A protein surface made of strands and loops poses an awkward chemical problem: greasy side chains lie beside polar ones and backbone groups, and a binder must cover the first without leaving the others short of hydrogen bonds. Our target is Hfq, a bacterial RNA-binding protein, and the binder is a 65-residue miniprotein. All structures and binding effects here are computed, not measured, and may be mistaken.

The target sequence: MSKVNIQDVFLNAVRKDKIPITIYTMNGVKIMGNVISFDTFTVMLNTNVGQQLIFKHAVSTIIPSKNVSLMIEDDPKVKPASDNGQESK

The starting binder: SPPPYYLHFDSDEEMEAWVRRIVALLRAAGNSRERILNMFRVNLEGYPPEKAAKVMRAVRKVLDQ

Folding the sequences together gives this model.
């Protein structure tokens, strides 16, 4: 029962705020860069050796270079639009 | 049921549309035909051969346009 995809919220935050990330793949490959775009299945990363296409299926861990603001229950932030229908909360 | 984030499309048309979008982004970034093919091939290594072949066929079709 998942109304919000936490990974997508995280990816959007690091993309929007230009926070560099490190992606570790299932086979132990380490890829560092900034998120250019992402969709349901993929992440497109800008790295120092060029653009990298990474299927989310192959991702083990994503580490941000600094803290990323996600949903905080005691502070009503601007909610993601339409993540649970059309209601504002 | 399929694992999380495993490629799943309701139709071949939906899959092909997705491939066009990803290939367009990679082309716009200046990636060669061979580099784009390799990016998909590497990412598809964990998939059943028939599913990987279907996606690769769509990638080649888009690249030949």
């Amino acid at each position: 029962m998942s109304k919000v995809n936490i990974q997508d919220v995280f990816l959007n935050a690091v993309r929007k705020d230009k926070i560099p990330i490190t992606i570790y793949t299932m086979n132990g490959v380490k890829i560092m860069g900034n998120v250019i775009s992402f969709d349901t299945f993929t992440v497109m990363l800008n790295t120092n050796v060029g653009q990298q296409l990474i299927f989310k299926h192959a991702v083990s861990t994503i580490i941000p270079s600094k803290n990323v603001s996600l949903m905080i229950e005691d502070d009503p932030k601007v909610k993601p639009a339409s993540d649970n229908g059309q209601e504002s909360k | 049921s399929p694992p999380p984030y495993y490629l799943h499309f309701d139709s071949d048309e939906e899959m092909e549309a997705w491939v066009r979008r990803i290939v367009a982004l990679l082309r716009a970034a200046g990636n060669s035909r061979e580099r784009i093919l390799n990016m998909f091939r590497v990412n598809l290594e964990g998939y059943p051969p028939e599913k990987a072949a279907k996606v690769m066929r769509a990638v080649r079709k888009v690249l030949d346009q």

The site spans the target's strand residues Thr42, Met44 and Gln51 through Phe55, along with Asp39 and Phe41 in a loop and His57 in a short helix. The binder meets it with an N-terminal loop and two helices. Each candidate is built on, and compared with, the current lead, initially the starting binder.

We begin with isoleucine in place of Leu7 and leucine in place of Ile22. The binder's Leu7, in the N-terminal loop, lies against the target's Phe41 and Phe55, while Ile22, in the first helix, rests on the target's Leu53. With this pair, the binder ends up binding worse in the prediction. No reliable bound structure emerges. Both swaps preserve size and hydrophobicity, so branching may matter, though we cannot say at which position.

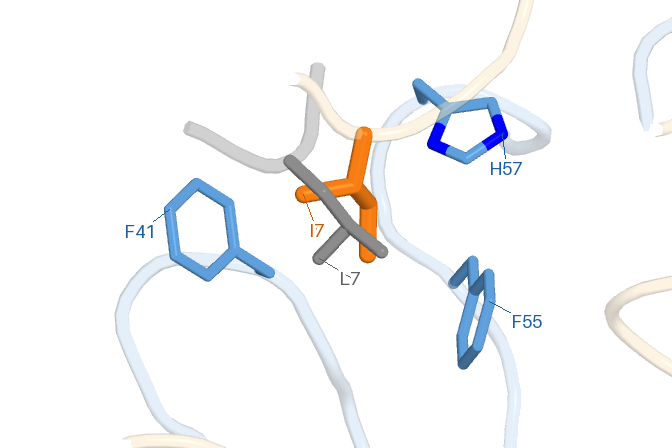
Isoleucine in place of Leu7 near the target's Phe41, Phe55 and His57, with the old side chain gray, the new one orange and target residues blue. Each close-up shows one of several predicted models, with close polar atoms joined by dashes; only those that persist from model to model count as bonds in the text.

The next candidate has lysine in place of Pro4 and tyrosine in place of Asn31. These binder loop residues only graze the target, at His57 and Gln51 respectively. As far as predicted binding goes, the pair is highly detrimental. The binder's placement becomes uncertain, and such faint original contacts do not explain the loss.

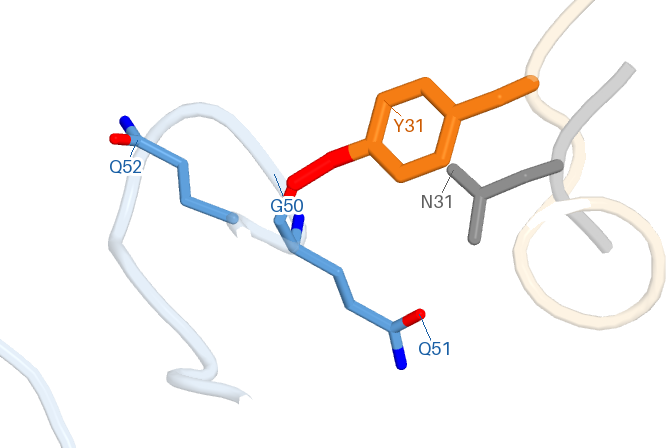
Tyrosine in place of Asn31, with the target's Gly50, Gln51 and Gln52.

Now take valine in place of Leu7, which contacts the target's Phe41 and Phe55, and methionine in place of Asn31, at the edge of the target's Gln51. Where these mutations are made, computed affinity drops sharply. There is no trustworthy complex to inspect. Valine may be too short for the two rings, or the loop may need a polar residue at 31.

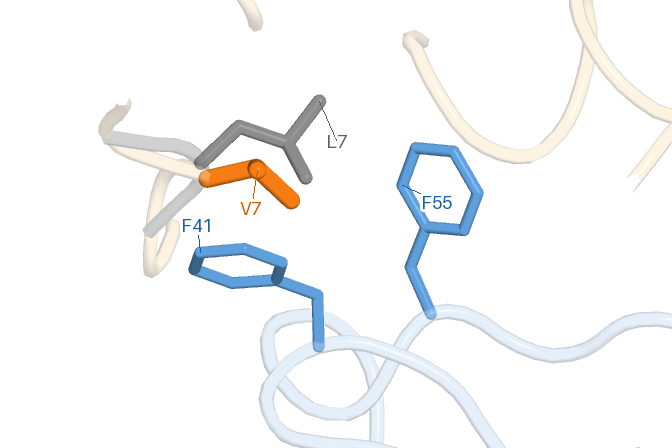
Valine in place of Leu7, laid onto the earlier design's pose beside the target's Phe41 and Phe55.

Methionine in place of Asn31 appears again, now with tyrosine in place of Asn43. While Asn31 just brushes the target's Gln51, Asn43, in the binder's second helix, hydrogen-bonds to the backbone of the target's Leu53 and Phe55 and packs against Ile54 and Phe55. The model says the pair greatly weakens the interface. It finds no convincing arrangement. An asparagine amide can both donate to and accept from a strand's backbone, a geometry tyrosine is unlikely to reproduce, although Met31 may share the blame.

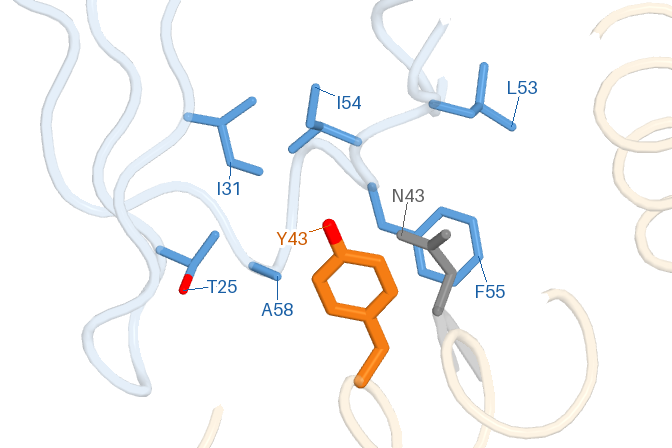
Tyrosine in place of Asn43, with target residues including Leu53, Ile54 and Phe55.

Consider isoleucine in place of Leu26, a first-helix residue that sits on the target's Met44. For this mutation, the binder is predicted to bind about as well as before. Ile26 keeps Met44 and also reaches the target's Leu53, but the extra contact brings no clear gain, and the lead is unchanged.

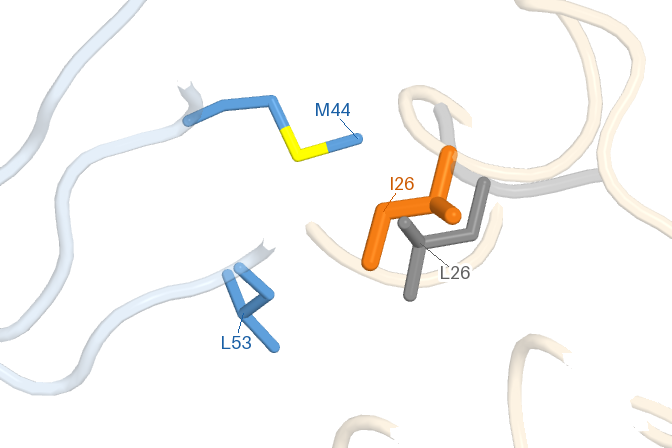
Isoleucine in place of Leu26, with the target's Met44 and Leu53.

Next come glutamate in place of Ala29 and tyrosine in place of Lys51. The binder's Ala29 touches the target's Gln51; its own Lys51, in the third helix, has no lasting target contact. For binding, the combination is expected to be very detrimental. The complex is left poorly defined. A carboxylate may be costly to bury at 29, or Tyr51 may disturb the binder's fold.

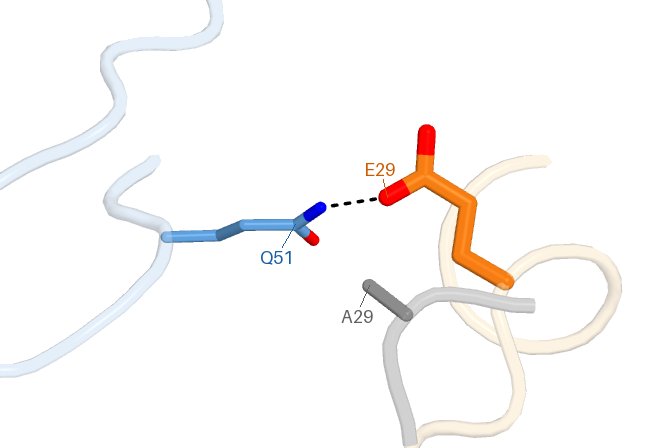
Glutamate in place of Ala29, with the target's Gln51.

Another candidate carries only aspartate in place of Ile22, which packs against the target's Leu53. Here the modelled affinity falls steeply. No dependable pose is found. Aspartate probably pays to shed water beside a leucine that offers no polar partner, and it is also a poor helix former.

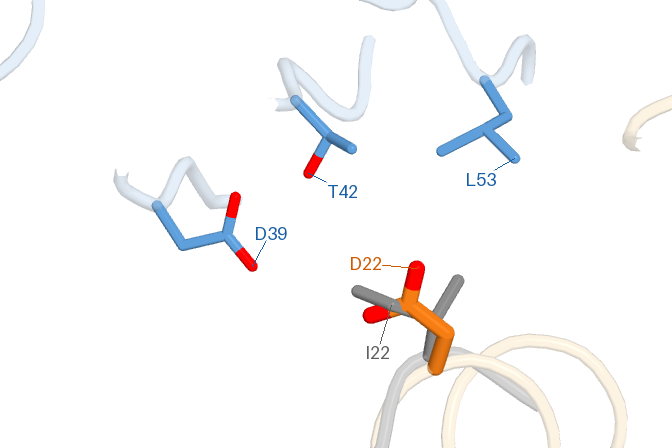
Aspartate in place of Ile22, laid onto the earlier design's pose near the target's Asp39, Thr42 and Leu53.

Take lysine in place of Arg21 together with tyrosine in place of Asn43. The binder's Arg21, in the first helix, forms a salt bridge with the target's Asp39, and Asn43 bonds to the target's strand backbone. The model says these mutations severely weaken the interface. The binder again has no settled position. Lysine retains the charge, and both Tyr43 candidates fare badly, so suspicion falls on losing Asn43, though that change is never tested alone.

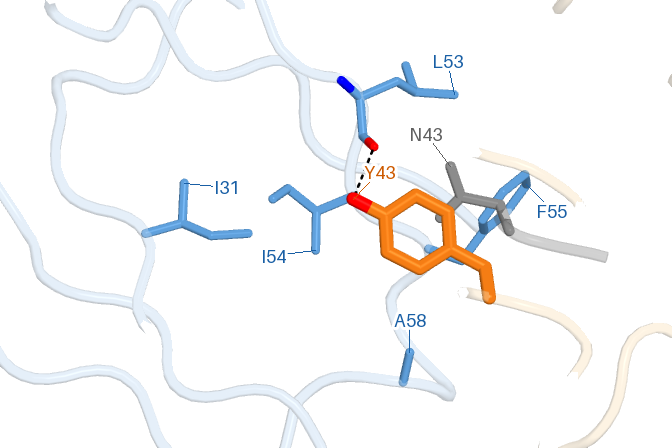
Tyrosine in place of Asn43, with the target's Ile31, Leu53, Ile54, Phe55 and Ala58.

Now the first helix receives tyrosine in place of Ile22 and leucine in place of Ala29, positions that contact the target's Leu53 and Gln51 respectively. With both, the binder is predicted to end up binding far worse. Its new contacts cannot be read with confidence. Both side chains grow, so crowding is plausible, but either could be responsible.

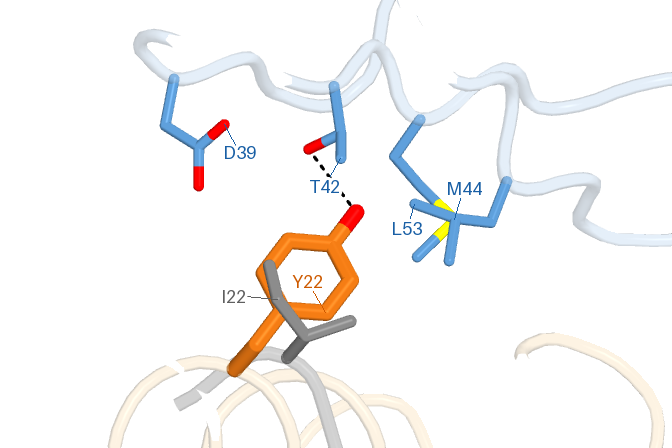
Tyrosine in place of Ile22, with the target's Asp39, Thr42, Met44 and Leu53.

The following candidate has lysine in place of Tyr5 and isoleucine in place of Leu26. The binder's loop residue Tyr5 hydrogen-bonds to the target's Gln7 and lies against Lys56; Leu26 touches the target's Met44. As far as computed binding goes, the pair is beneficial, and it becomes the current lead. Ile26 spans Met44 and Leu53, Lys5 makes no steady contact, and the binder's Arg21 loses its salt bridge. Since Ile26 alone was neutral, the gain seems to need Lys5, by itself or in combination, but the contacts do not show why.

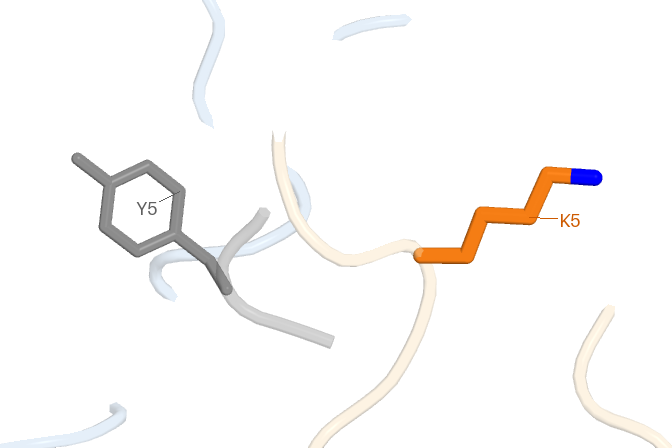
Lysine in place of Tyr5, with the old binder laid onto the new pose and no target residue close enough to draw.

On this lead, we meet valine in place of Ile26, which bridges the target's Met44 and Leu53. Where this mutation is made, predicted affinity plunges. Val26 holds Met44 but no longer reaches Leu53. Leucine also missed Leu53 without such a penalty in the starting binder, so the likelier cause is valine's smaller volume leaving the interface underpacked.

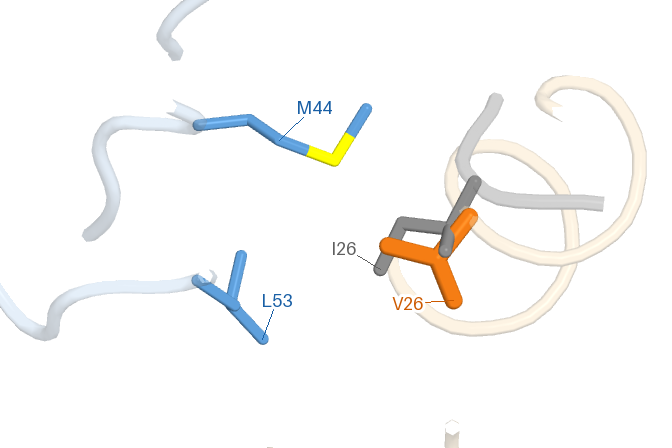
Valine in place of Ile26, with the target's Met44 and Leu53.

Next is leucine in place of Phe40, a second-helix residue resting on the target's Leu53 and Phe55. The model says this weakens the interface. Leu40 keeps both partners, and the binder even adds contacts, from Leu25 to the target's Met44 and from Met39 to its Gln52. A broad aromatic ring probably fills this space better; more contacts need not mean a better fit.

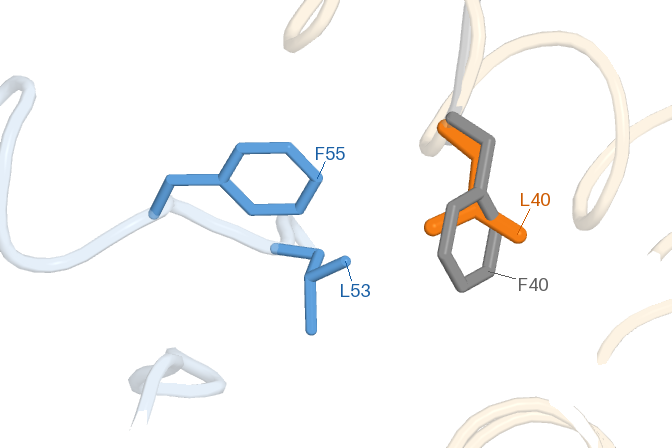
Leucine in place of Phe40, with the target's Leu53 and Phe55.

Isoleucine in place of Leu7 now comes alone. In the current lead, Leu7 touches the target's Phe41, Phe55 and His57. This time the binder ends up binding better in the prediction, and the mutation is carried forward. Ile7 has the same partners, so contacts alone do not explain the gain; its branching may suit the loop's shape. The result suggests that Leu22 hurt the first candidate, although the background has changed since.

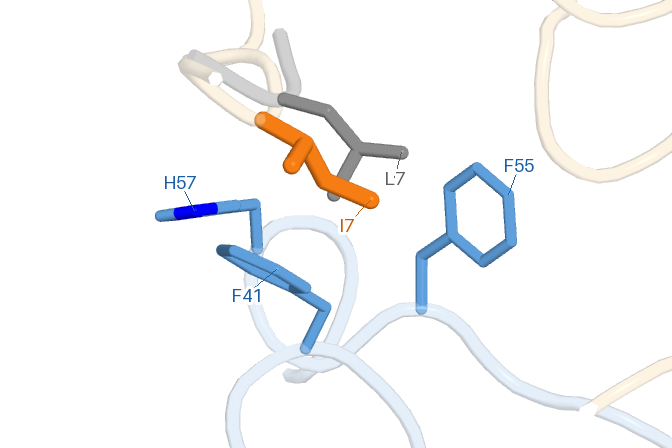
Isoleucine in place of Leu7, with the target's Phe41, Phe55 and His57.

Then comes tyrosine in place of Arg35, a second-helix residue that now only skims the target's Val49. For predicted binding, the mutation is detrimental, and it is set aside. Tyr35 does hydrogen-bond to the backbone of the target's Gln51, so the contacts leave the loss unexplained. A bond at an exposed edge may be worth little when water can supply the same.

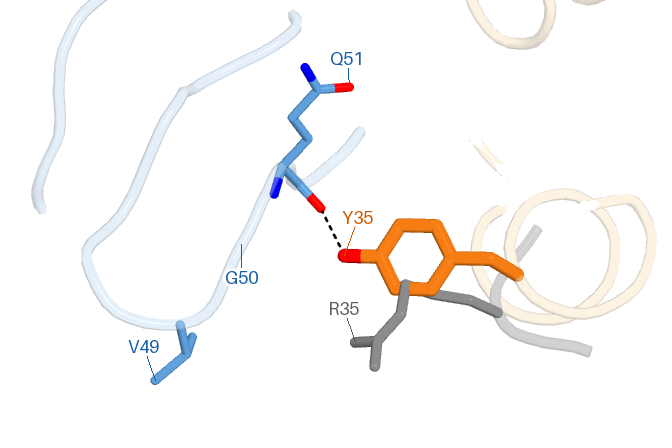
Tyrosine in place of Arg35, with the target's Val49, Gly50 and Gln51.

Consider leucine in place of Ala29, which in this lead makes only glancing contact with the target's Gln51. Where it is made, computed affinity climbs steeply, giving a new current lead. Leu29 reaches the target's Ile36 and forms a backbone hydrogen bond with Gln51, while the binder's Ile7 loses touch with the target's His57. The longer side chain probably covers hydrophobic surface that alanine left open. In hindsight, Tyr22 is the likelier culprit in the earlier pairing.

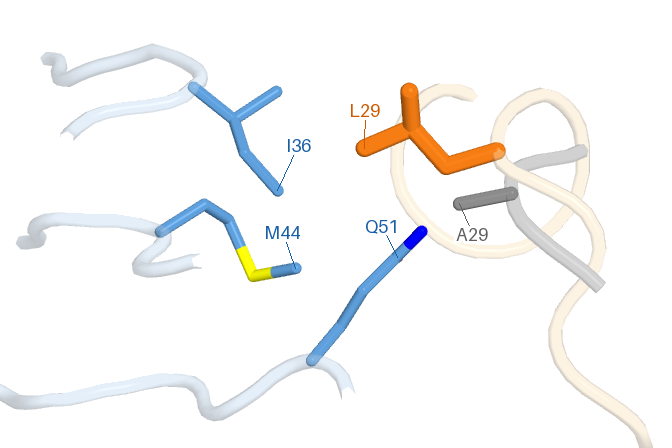
Leucine in place of Ala29, with the target's Ile36, Met44 and Gln51.

Now we have serine in place of Asn31 and methionine in place of Phe40. The binder's Asn31 by now hydrogen-bonds to the target's Gln51, and Phe40 covers the target's Leu53 and Phe55. The model says the pair weakens the interface greatly. Ser31 keeps the hydrogen bond, but Met40 touches only Phe55, and the binder's Ile26 also loses Leu53. Poorer coverage of that leucine is a likely cause, though serine is not cleared.

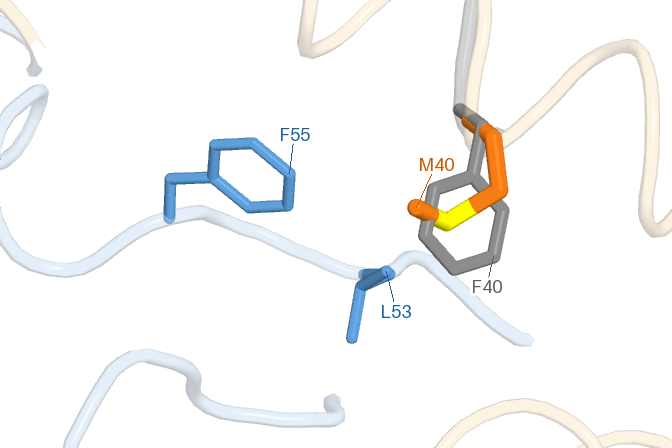
Methionine in place of Phe40, with the target's Leu53 and Phe55.

Another candidate puts glutamine in place of Ile7 and arginine in place of Tyr47. Ile7 packs on the target's Phe41 and Phe55; Tyr47, in a binder loop, lies against the target's Phe55 and His57 and hydrogen-bonds to the latter. With these, the binder is expected to bind far worse. Gln7 merely brushes Phe41 and His57, and Arg47 retains only packing on His57. The binder's Lys5 loses a backbone hydrogen bond to His57 that the lead has, while Leu29 gains the target's Met44. Both polar replacements abandon Phe55, which plausibly accounts for the drop.

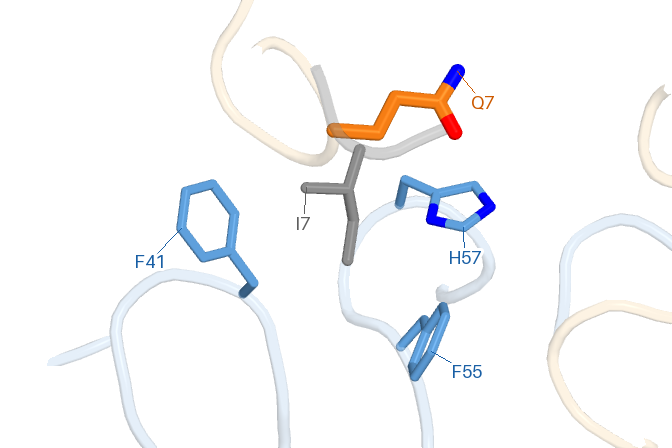
Glutamine in place of Ile7, with the target's Phe41, Phe55 and His57.

Take asparagine in place of Arg35 with aspartate in place of Phe40. Arg35 lightly touches the target's Val49, Gly50 and Gln51, and Phe40 sits on its Leu53 and Phe55. As far as modelled binding goes, the pair is strongly detrimental. No credible complex results. A charge against those hydrophobic residues is the probable problem, consistent with the other replacements of Phe40, though Asn35 may contribute.

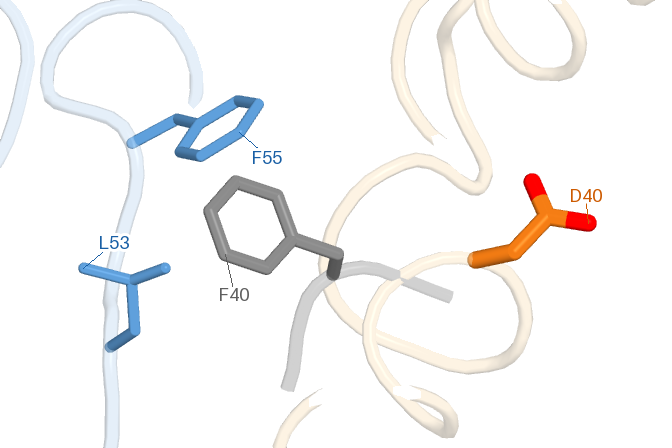
Aspartate in place of Phe40, laid onto the earlier design's pose by the target's Leu53 and Phe55.

The best design overall carries Lys5, Ile7, Ile26 and Leu29. It is predicted to bind far better than the starting binder, with a confidently modelled interface.

Its sequence: SPPPKYIHFDSDEEMEAWVRRIVALIRALGNSRERILNMFRVNLEGYPPEKAAKVMRAVRKVLDQ

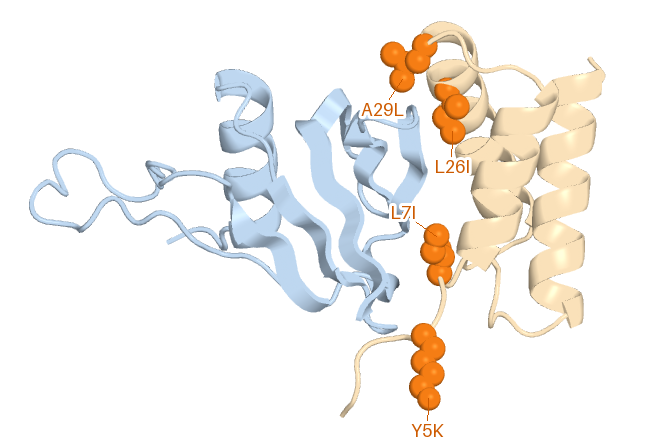
The whole final complex, with the target pale blue, the binder pale orange and the side chains that differ from the start as orange spheres.

For this target, the predictions favor close hydrophobic cover of Phe41, Met44, Leu53 and Phe55, extended to Ile36. On the binder, that means isoleucine at 7, 22 and 26, phenylalanine at 40 and leucine at 29, supported by Phe9, Trp18, Met39 and Leu44, which were never varied. Polar groups belong where they have partners: the binder's Asn43 at the target's strand backbone, Asn31 at Gln51, Tyr47 at His57 and Trp18 at Asp39. The evidence for the first three comes only from paired mutations. The binder's Tyr5 contacts and Arg21 salt bridge appear dispensable. The predictions argue against charged or polar side chains over the hydrophobic patch, against shrinking positions 26 or 40, and against tyrosine at 35 or, less certainly, at 22 and 43.